Scientist: The binder covers a surface of helices and loops on a MIP18 family-like domain-containing protein from Pseudomonadota.

The target is: MIRAEAMSEPENATVCDSIRDALRMIIDPELGRNIVDLGLIYDVSVEDGGIAHVTMTTTTKGCPASEYLKEAVRNCVWYVPGVEYAEVRLTYEPAWTPDMMAG

The starting minibinder, 77 residues long, is: DSDEELYRLYRAARRIVAERMKELKRRLRRLEREGRGDSEEARRVRREMEEALDLLFYINRVLVEEMRRRRERAARQ

Folding the sequences together gives this model.
């Protein structure tokens, strides 16, 4: 009972995990891999009240793929249970490098 | 078909699904405010939201495959 509360009573840390899990389903059209494994998600946090903040980047600055991914992330995060509002910030500081990829 | 036009098409398709998700989320919030968050209707709305999210992921997958095909054609020139 004590350790298994994540699914029955969402908390901020549990909601962050759910967000990361959902974001793994989004595939970058340029590289063909999910955006979490590519290292495109710099930070995920959730404030009280279900305010989610995601900081992300893309491999190609200022092009249609960048806006596509930002919108896809915002839509995905906003629909995760426990999220009331989703704020997504696109940044290139630091610039993405291939070393950021998982695995 | 430029890549920009393709991205615009898929963003438009995603917007249609996102509008459905928005309505579903409003219904769920209303049910929760009414104390009916555990009702059969609320469970149905949650299932519909899961299905809509799956559709968003599917739209993303189709775009990824289209972009892969375009890269392959370009590489064969």
């Amino acid at each position: 009972m004590i350790r298994a509360e994540a699914m029955s009573e969402p908390e901020n840390a549990t909601v962050c995990d759910s967000i990361r899990d959902a974001l793994r389903m989004i595939i970058d059209p340029e590289l063909g891999r999910n955006i979490v494994d590519l290292g495109l998600i710099y930070d995920v946090s959730v404030e009280d009240g279900g305010i989610a903040h995601v900081t992300m980047t893309t491999t190609t600055k200022g092009c249609p793929a960048s806006e596509y991914l930002k919108e896809a992330v915002r839509n995905c995060v906003w629909y995760v249970p426990g999220v009331e509002y989703a704020e997504v910030r696109l940044t290139y500081e630091p610039a993405w490098t291939p070393d950021m990829m998982a695995g | 078909d430029s890549d920009e036009e393709l991205y615009r098409l898929y963003r438009a398709a995603r917007r249609i699904v996102a509008e459905r998700m928005k309505e579903l989320k409003r219904r769920l919030r209303r049910l929760e405010r009414e104390g009916r968050g555990d009702s059969e209707e609320a469970r149905r709305v949650r299932r519909e939201m899961e299905e809509a999210l799956d559709l968003l992921f599917y739209i993303n997958r189709v775009l990824v495959e289209e972009m892969r095909r375009r890269r392959e054609r370009a590489a064969r020139q």

Colleague: Its first helix runs past target Tyr68, Glu71 and Trp78, while its second lies against the target's Met25 to Glu30 stretch. All structures and effects here are computed predictions, with no binding measured.

Scientist: What is the predicted consequence of glutamine in place of Arg11, in the binder's first helix?

Colleague: Enhanced binding, making this the running best. Glutamine still touches target Tyr68 but trades a salt bridge with Glu71 for a hydrogen bond to the Glu67 backbone. Binder Arg14 loses its own Glu71 bridge and its Tyr68 contact, so those charge pairs seem dispensable.

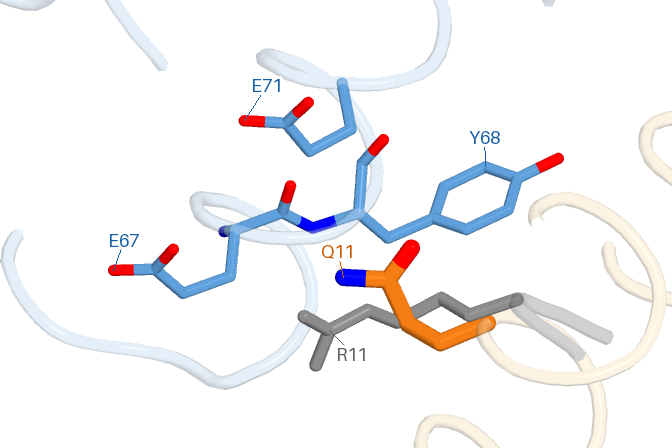
Glutamine (orange) in place of Arg11 (gray), with target Glu67, Tyr68 and Glu71 (blue). Each close-up shows one of several predicted models, with close polar atoms joined by dashes; only those that persist from model to model count as bonds in the text.

Scientist: Would lysine in place of Arg29, further along that helix, be predicted to bind less well?

Colleague: No, about as well, so arginine stays. Lysine drops a hydrogen bond to the backbone of target Glu84 but keeps the salt bridge, which may be enough.

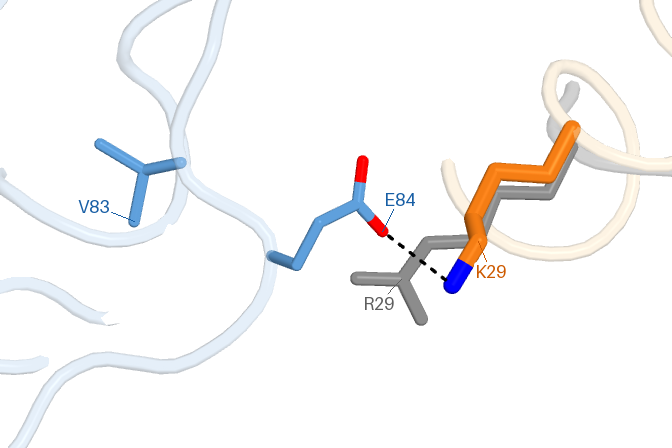
Lysine in place of Arg29, with target Val83 and Glu84.

Scientist: Is phenylalanine in place of Leu63, in the second helix, expected to enhance or reduce affinity?

Colleague: To reduce it greatly. Both side chains touch target Pro29 and Tyr68, but binder Tyr7 now loses target Pro29, and binder Arg61 loses target Ile27. The larger ring probably crowds a snug site.

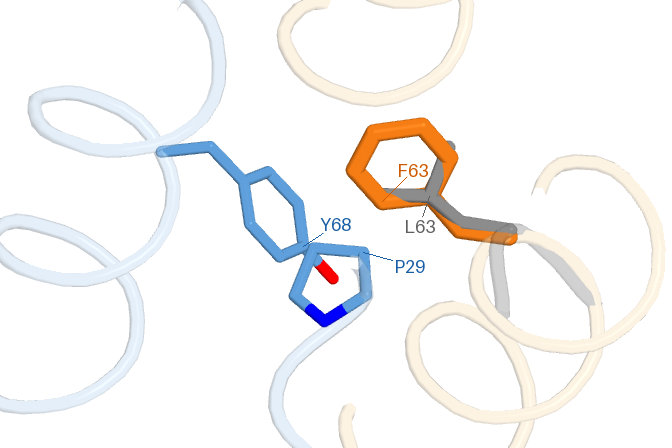
Phenylalanine in place of Leu63, with target Pro29 and Tyr68.

Scientist: Does predicted binding survive arginine in place of Lys25, in the first helix?

Colleague: Yes, intact, though without gain, so lysine stays. Arginine keeps the hydrogen bonds to the target's Trp78 and Val83 backbone and adds a salt bridge with Glu84. Binder Arg29 and Arg61 lose hydrogen bonds, perhaps cancelling the benefit.

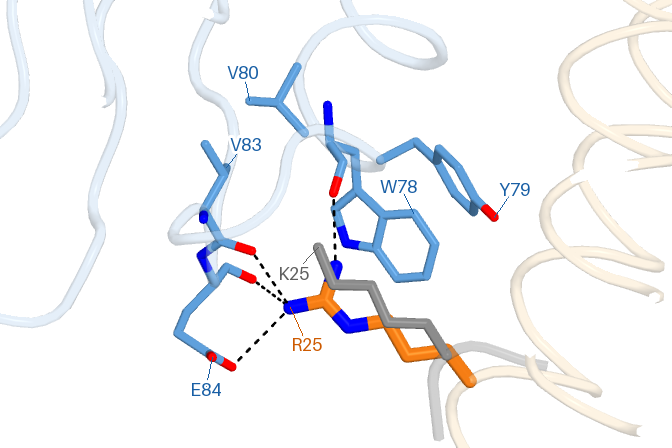
Arginine in place of Lys25, with target Trp78, Val83 and Glu84.

Scientist: What is predicted for tryptophan in place of Tyr10 in the first helix, with aspartate in place of Glu50 in the second?

Colleague: Essentially unaltered binding, and neither is kept. Position 10 goes from grazing target Tyr68 to no lasting contact, while aspartate turns a faint touch on target Tyr79 into a hydrogen bond. Both positions look peripheral.

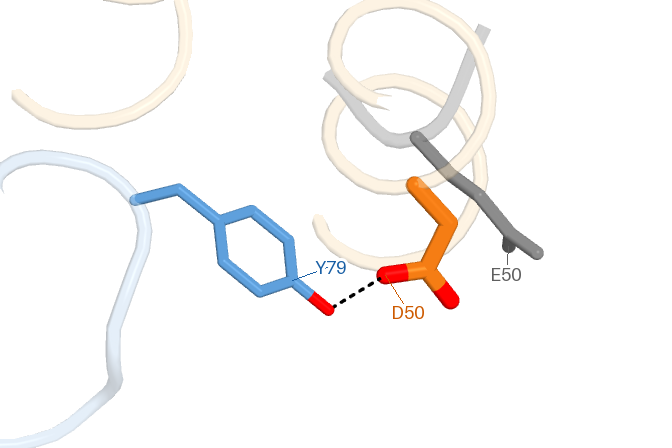
Aspartate in place of Glu50, with target Tyr79.

Scientist: Would phenylalanine in place of Leu53 with methionine in place of Arg71, both second-helix substitutions, weaken predicted binding?

Colleague: Yes, severely, leaving no reliable binding arrangement. Leucine rests on target Tyr79, where a ring may not fit. Arginine donates hydrogen bonds to the target's Pro29 and Glu30 backbone, which methionine's side chain cannot do. Either loss could be responsible.

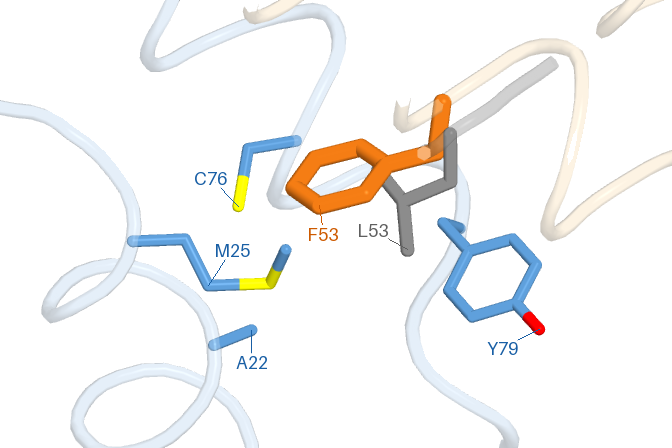
Phenylalanine in place of Leu53, with target Ala22, Met25, Cys76 and Tyr79.

Scientist: Should tryptophan in place of Met21, in the first helix, raise or lower affinity?

Colleague: It is expected to lower it sharply. Tryptophan adds target Trp78 to methionine's Tyr79 contact, but binder Arg29 loses a hydrogen bond to target Glu84, and binder Arg61 leaves target Ile27. Its bulk may unsettle the wider interface.

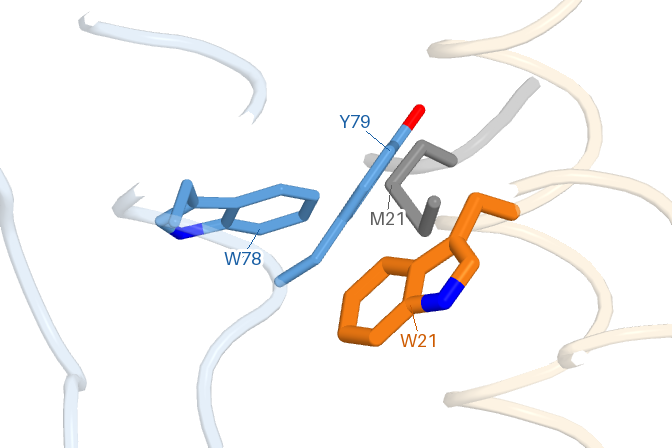
Tryptophan in place of Met21, with target Trp78 and Tyr79.

Scientist: Does modelled binding withstand leucine in place of Phe57 with tyrosine in place of Asn60, in the second helix?

Colleague: No, it weakens drastically, and the binder cannot be placed with confidence. Phenylalanine covers target Met25 and Cys76, while asparagine fits against Ile26 and hydrogen-bonds to the Ile27 backbone. Shrinking one or enlarging the other could spoil that fit.

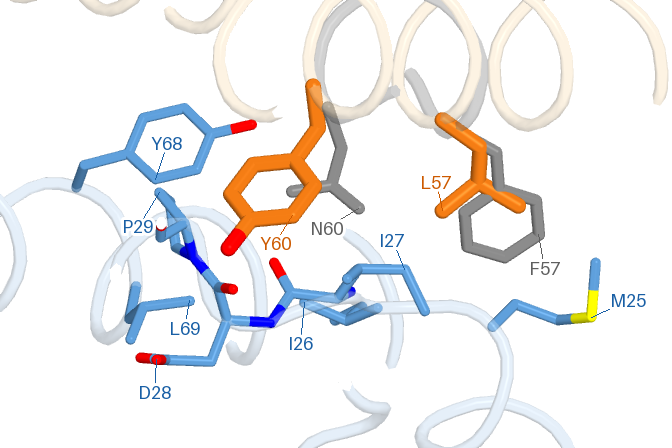
Leucine in place of Phe57 and tyrosine in place of Asn60, overlaid on the earlier pose, near target Met25, Ile26, Ile27 and Tyr68.

Scientist: What is the computed effect of glutamine in place of Glu50?

Colleague: Much the same binding, so glutamate stays. Glutamine hydrogen-bonds to target Tyr79, which glutamate only brushes. As with aspartate, a polar contact here seems to add little.

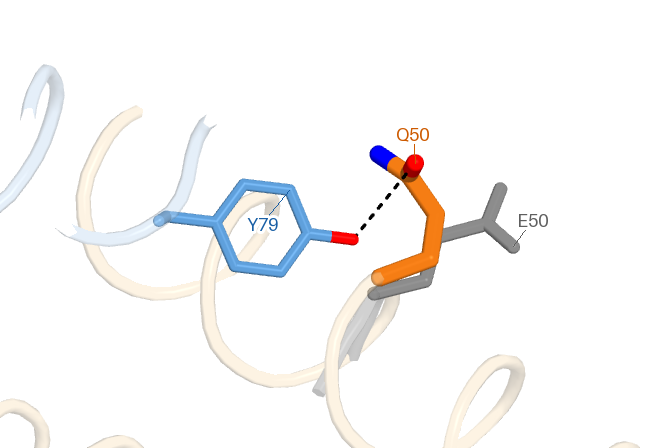
Glutamine in place of Glu50, with target Tyr79.

Scientist: Would methionine in place of Tyr7 with arginine in place of Gln11, both in the first helix, bind less well?

Colleague: Yes, far less well in the prediction. Methionine keeps target Pro29, Pro64 and Ala65 but loses Tyr68, so the aromatic ring may matter. Arginine regains the Glu71 salt bridge, but it is already the less favored residue here, so methionine cannot take all the blame.

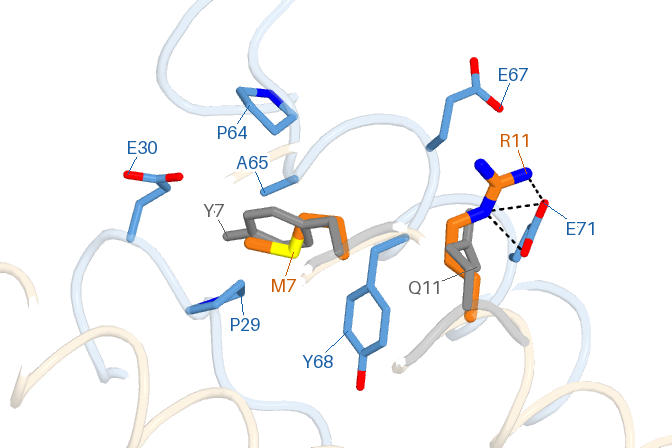
Methionine in place of Tyr7 and arginine in place of Gln11, with target Pro29, Pro64, Tyr68 and Glu71.

Scientist: Is glutamate in place of Gln11 with tyrosine in place of Arg29 expected to help or hurt affinity?

Colleague: To hurt it. Glutamate loses the hydrogen bond to target Glu67, and tyrosine loses the salt bridge with target Glu84; both keep only faint contacts. Repulsion from target Glu67 and Glu71 may contribute.

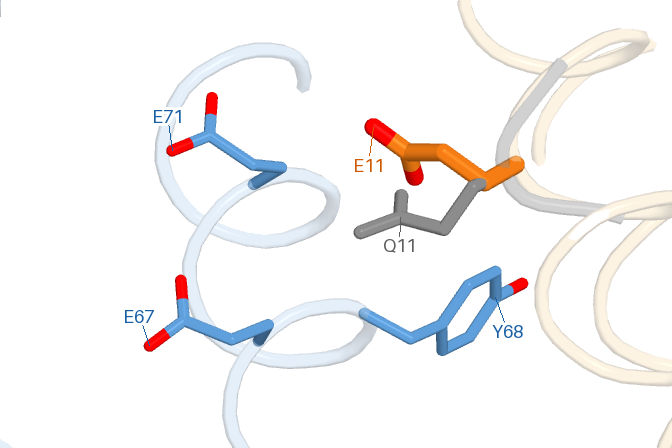
Glutamate in place of Gln11, with target Glu67, Tyr68 and Glu71.

Scientist: Does predicted binding survive alanine in place of both Met49 and Ile59, in the second helix?

Colleague: Yes, intact, but the running best is unchanged. Ala49 still reaches target Tyr79, and position 59 loses only a glancing contact with target Tyr68. Binder Leu56 and Phe57 gain contacts, and neither long side chain seems essential.

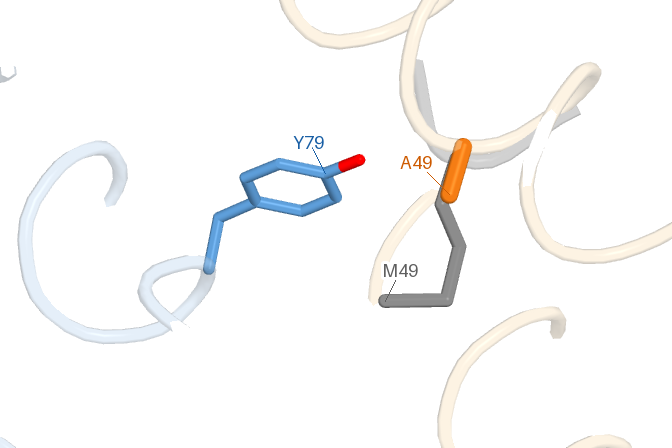
Alanine in place of Met49, with target Tyr79.

Scientist: What is predicted for tyrosine in place of Gln11, with aspartate in place of Met67 in the second helix?

Colleague: Greatly reduced binding, with no dependable pose. Glutamine's hydrogen bond to target Glu67 is at stake, as is methionine's packing on target Pro29. A charge against that nonpolar ring could be costly, but the two effects cannot be separated.

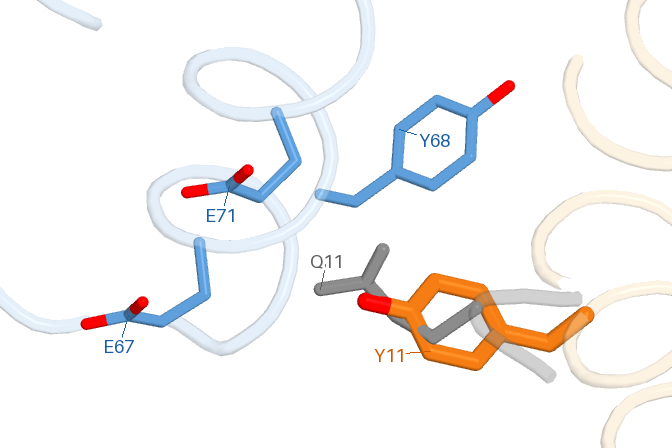
Tyrosine in place of Gln11, overlaid on the earlier pose, with target Glu67, Tyr68 and Glu71.

Scientist: Would aspartate in place of Lys22, in the first helix, be predicted to bind less well?

Colleague: No, about as well, and lysine stays. Packing against target Trp78 gives way to hydrogen bonds with Trp78 and Tyr79, apparently an even trade.

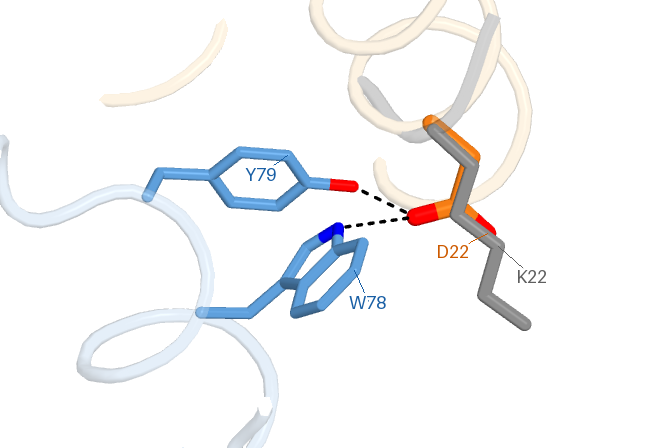
Aspartate in place of Lys22, with target Trp78 and Tyr79.

Scientist: Is serine in place of Arg61 with glutamine in place of Met67, both in the second helix, expected to enhance or reduce affinity?

Colleague: To reduce it greatly; no convincing complex emerges. Serine is probably too short to match arginine's contacts with target Ile27 and the Met25 backbone, and glutamine brings a polar group toward target Pro29. Either could matter.

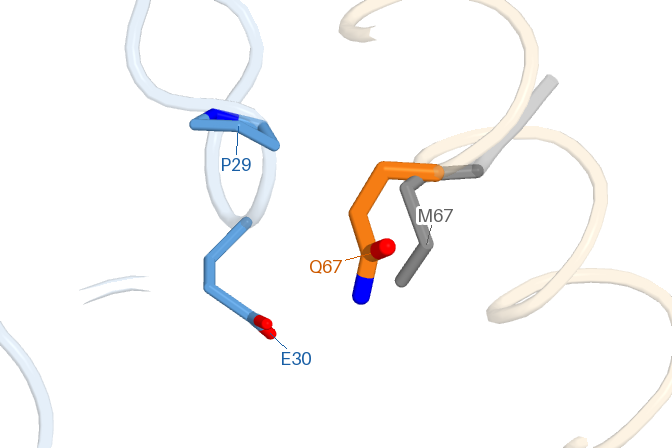
Glutamine in place of Met67, overlaid on the earlier pose, with target Pro29 and Glu30.

Scientist: Does modelled binding survive phenylalanine in place of Gln11 with isoleucine in place of Arg14, in the first helix?

Colleague: Yes, and it improves, giving a new running best. Phenylalanine gives up the hydrogen bond and lies against target Glu67 and Glu71. Isoleucine keeps arginine's contacts with target Glu71 and Ala72 and adds Tyr68. Together they suggest this patch rewards nonpolar packing, since even glutamates offer carbon stems to rest on.

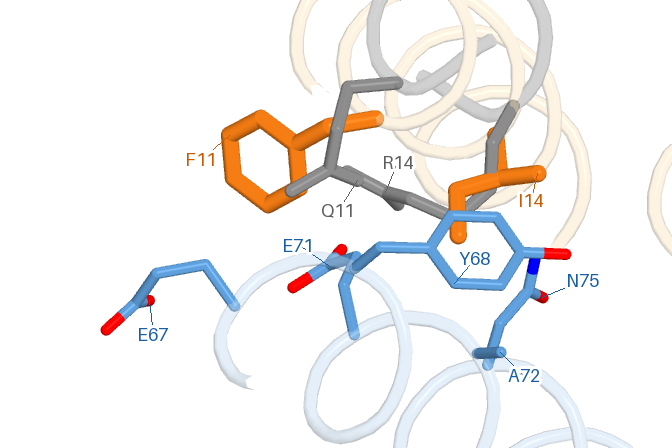
Phenylalanine in place of Gln11 and isoleucine in place of Arg14, with target Glu67, Tyr68, Glu71 and Ala72.

Scientist: What is predicted for serine in place of Arg15 in the first helix, with proline in place of Leu53 in the second?

Colleague: Enhanced binding, and both join the running best. Serine nearly lets go of target Glu71, and proline keeps target Tyr79 but loses Cys76. Binder Ala18, Ala52 and Leu56 gain contacts with that tyrosine. Proline often bends a helix and may reseat this one, though neither substitution is tested alone.

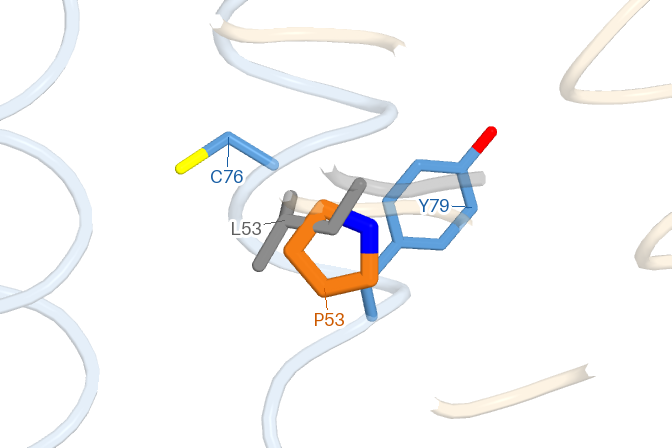
Proline in place of Leu53, with target Cys76 and Tyr79.

Scientist: Would valine in place of Ala18 in the first helix, with phenylalanine in place of Leu56 in the second, weaken predicted binding?

Colleague: Yes, greatly. Valine touches target Asn75 but loses alanine's backbone hydrogen bond to Tyr79. Phenylalanine keeps leucine's target partners, including Ile26, Cys76 and Tyr79, while binder Ile14, Ala52 and Phe57 lose contacts. Overfilling at either position is plausible.

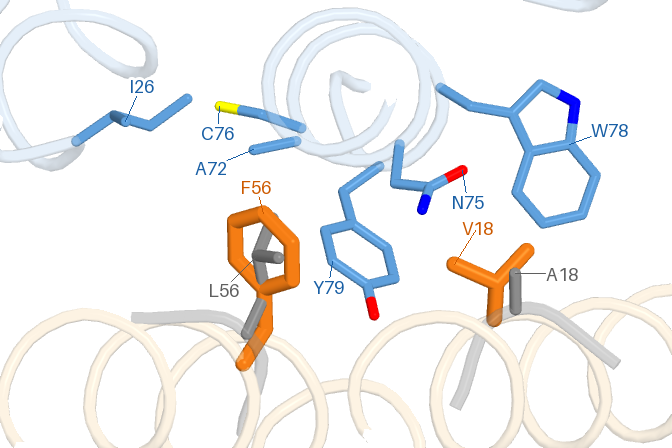
Valine in place of Ala18 and phenylalanine in place of Leu56, with target Ile26, Asn75, Cys76 and Tyr79.

Scientist: Which design comes out best overall?

Colleague: The one carrying Phe11, Ile14, Ser15 and Pro53, predicted to bind far better than the start: DSDEELYRLYFAAISIVAERMKELKRRLRRLEREGRGDSEEARRVRREMEEAPDLLFYINRVLVEEMRRRRERAARQ

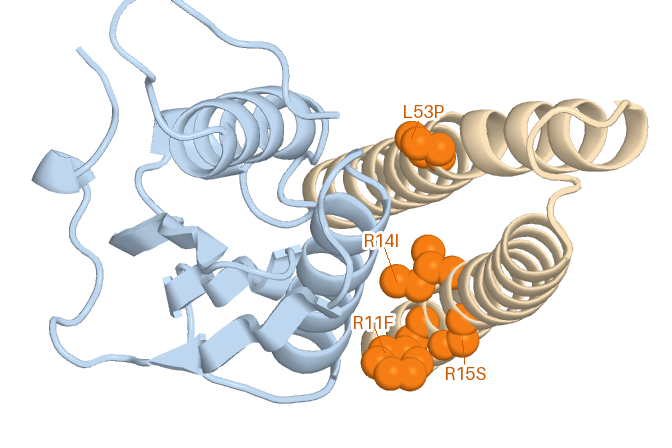
The final complex, with the target pale blue, the binder pale orange and the changed side chains as orange spheres.

Scientist: What does this target want from a binder?

Colleague: The predictions favor close nonpolar packing. Binder Tyr7, Phe11 and Ile14 cover the target's Pro64 to Ala72 stretch, while binder Ala18, Met21, Pro53 and Leu56 surround target Tyr79. The target's Met25 to Glu30 stretch takes hydrophobic cover from binder Phe57, Leu63, Val64 and Met67, with backbone hydrogen bonds from binder Asn60, Arg61 and Arg71. Either arginine or lysine at binder position 29 suits target Glu84.

The predictions disfavor bulky rings at binder positions 21 and 63. Less certainly, since the evidence comes from paired substitutions, they disfavor enlarging positions 18, 53, 56 or 60, and placing acidic residues at 11 or polar ones at 67. Extra hydrogen bonds from binder positions 22, 25 and 50 bring no predicted gain.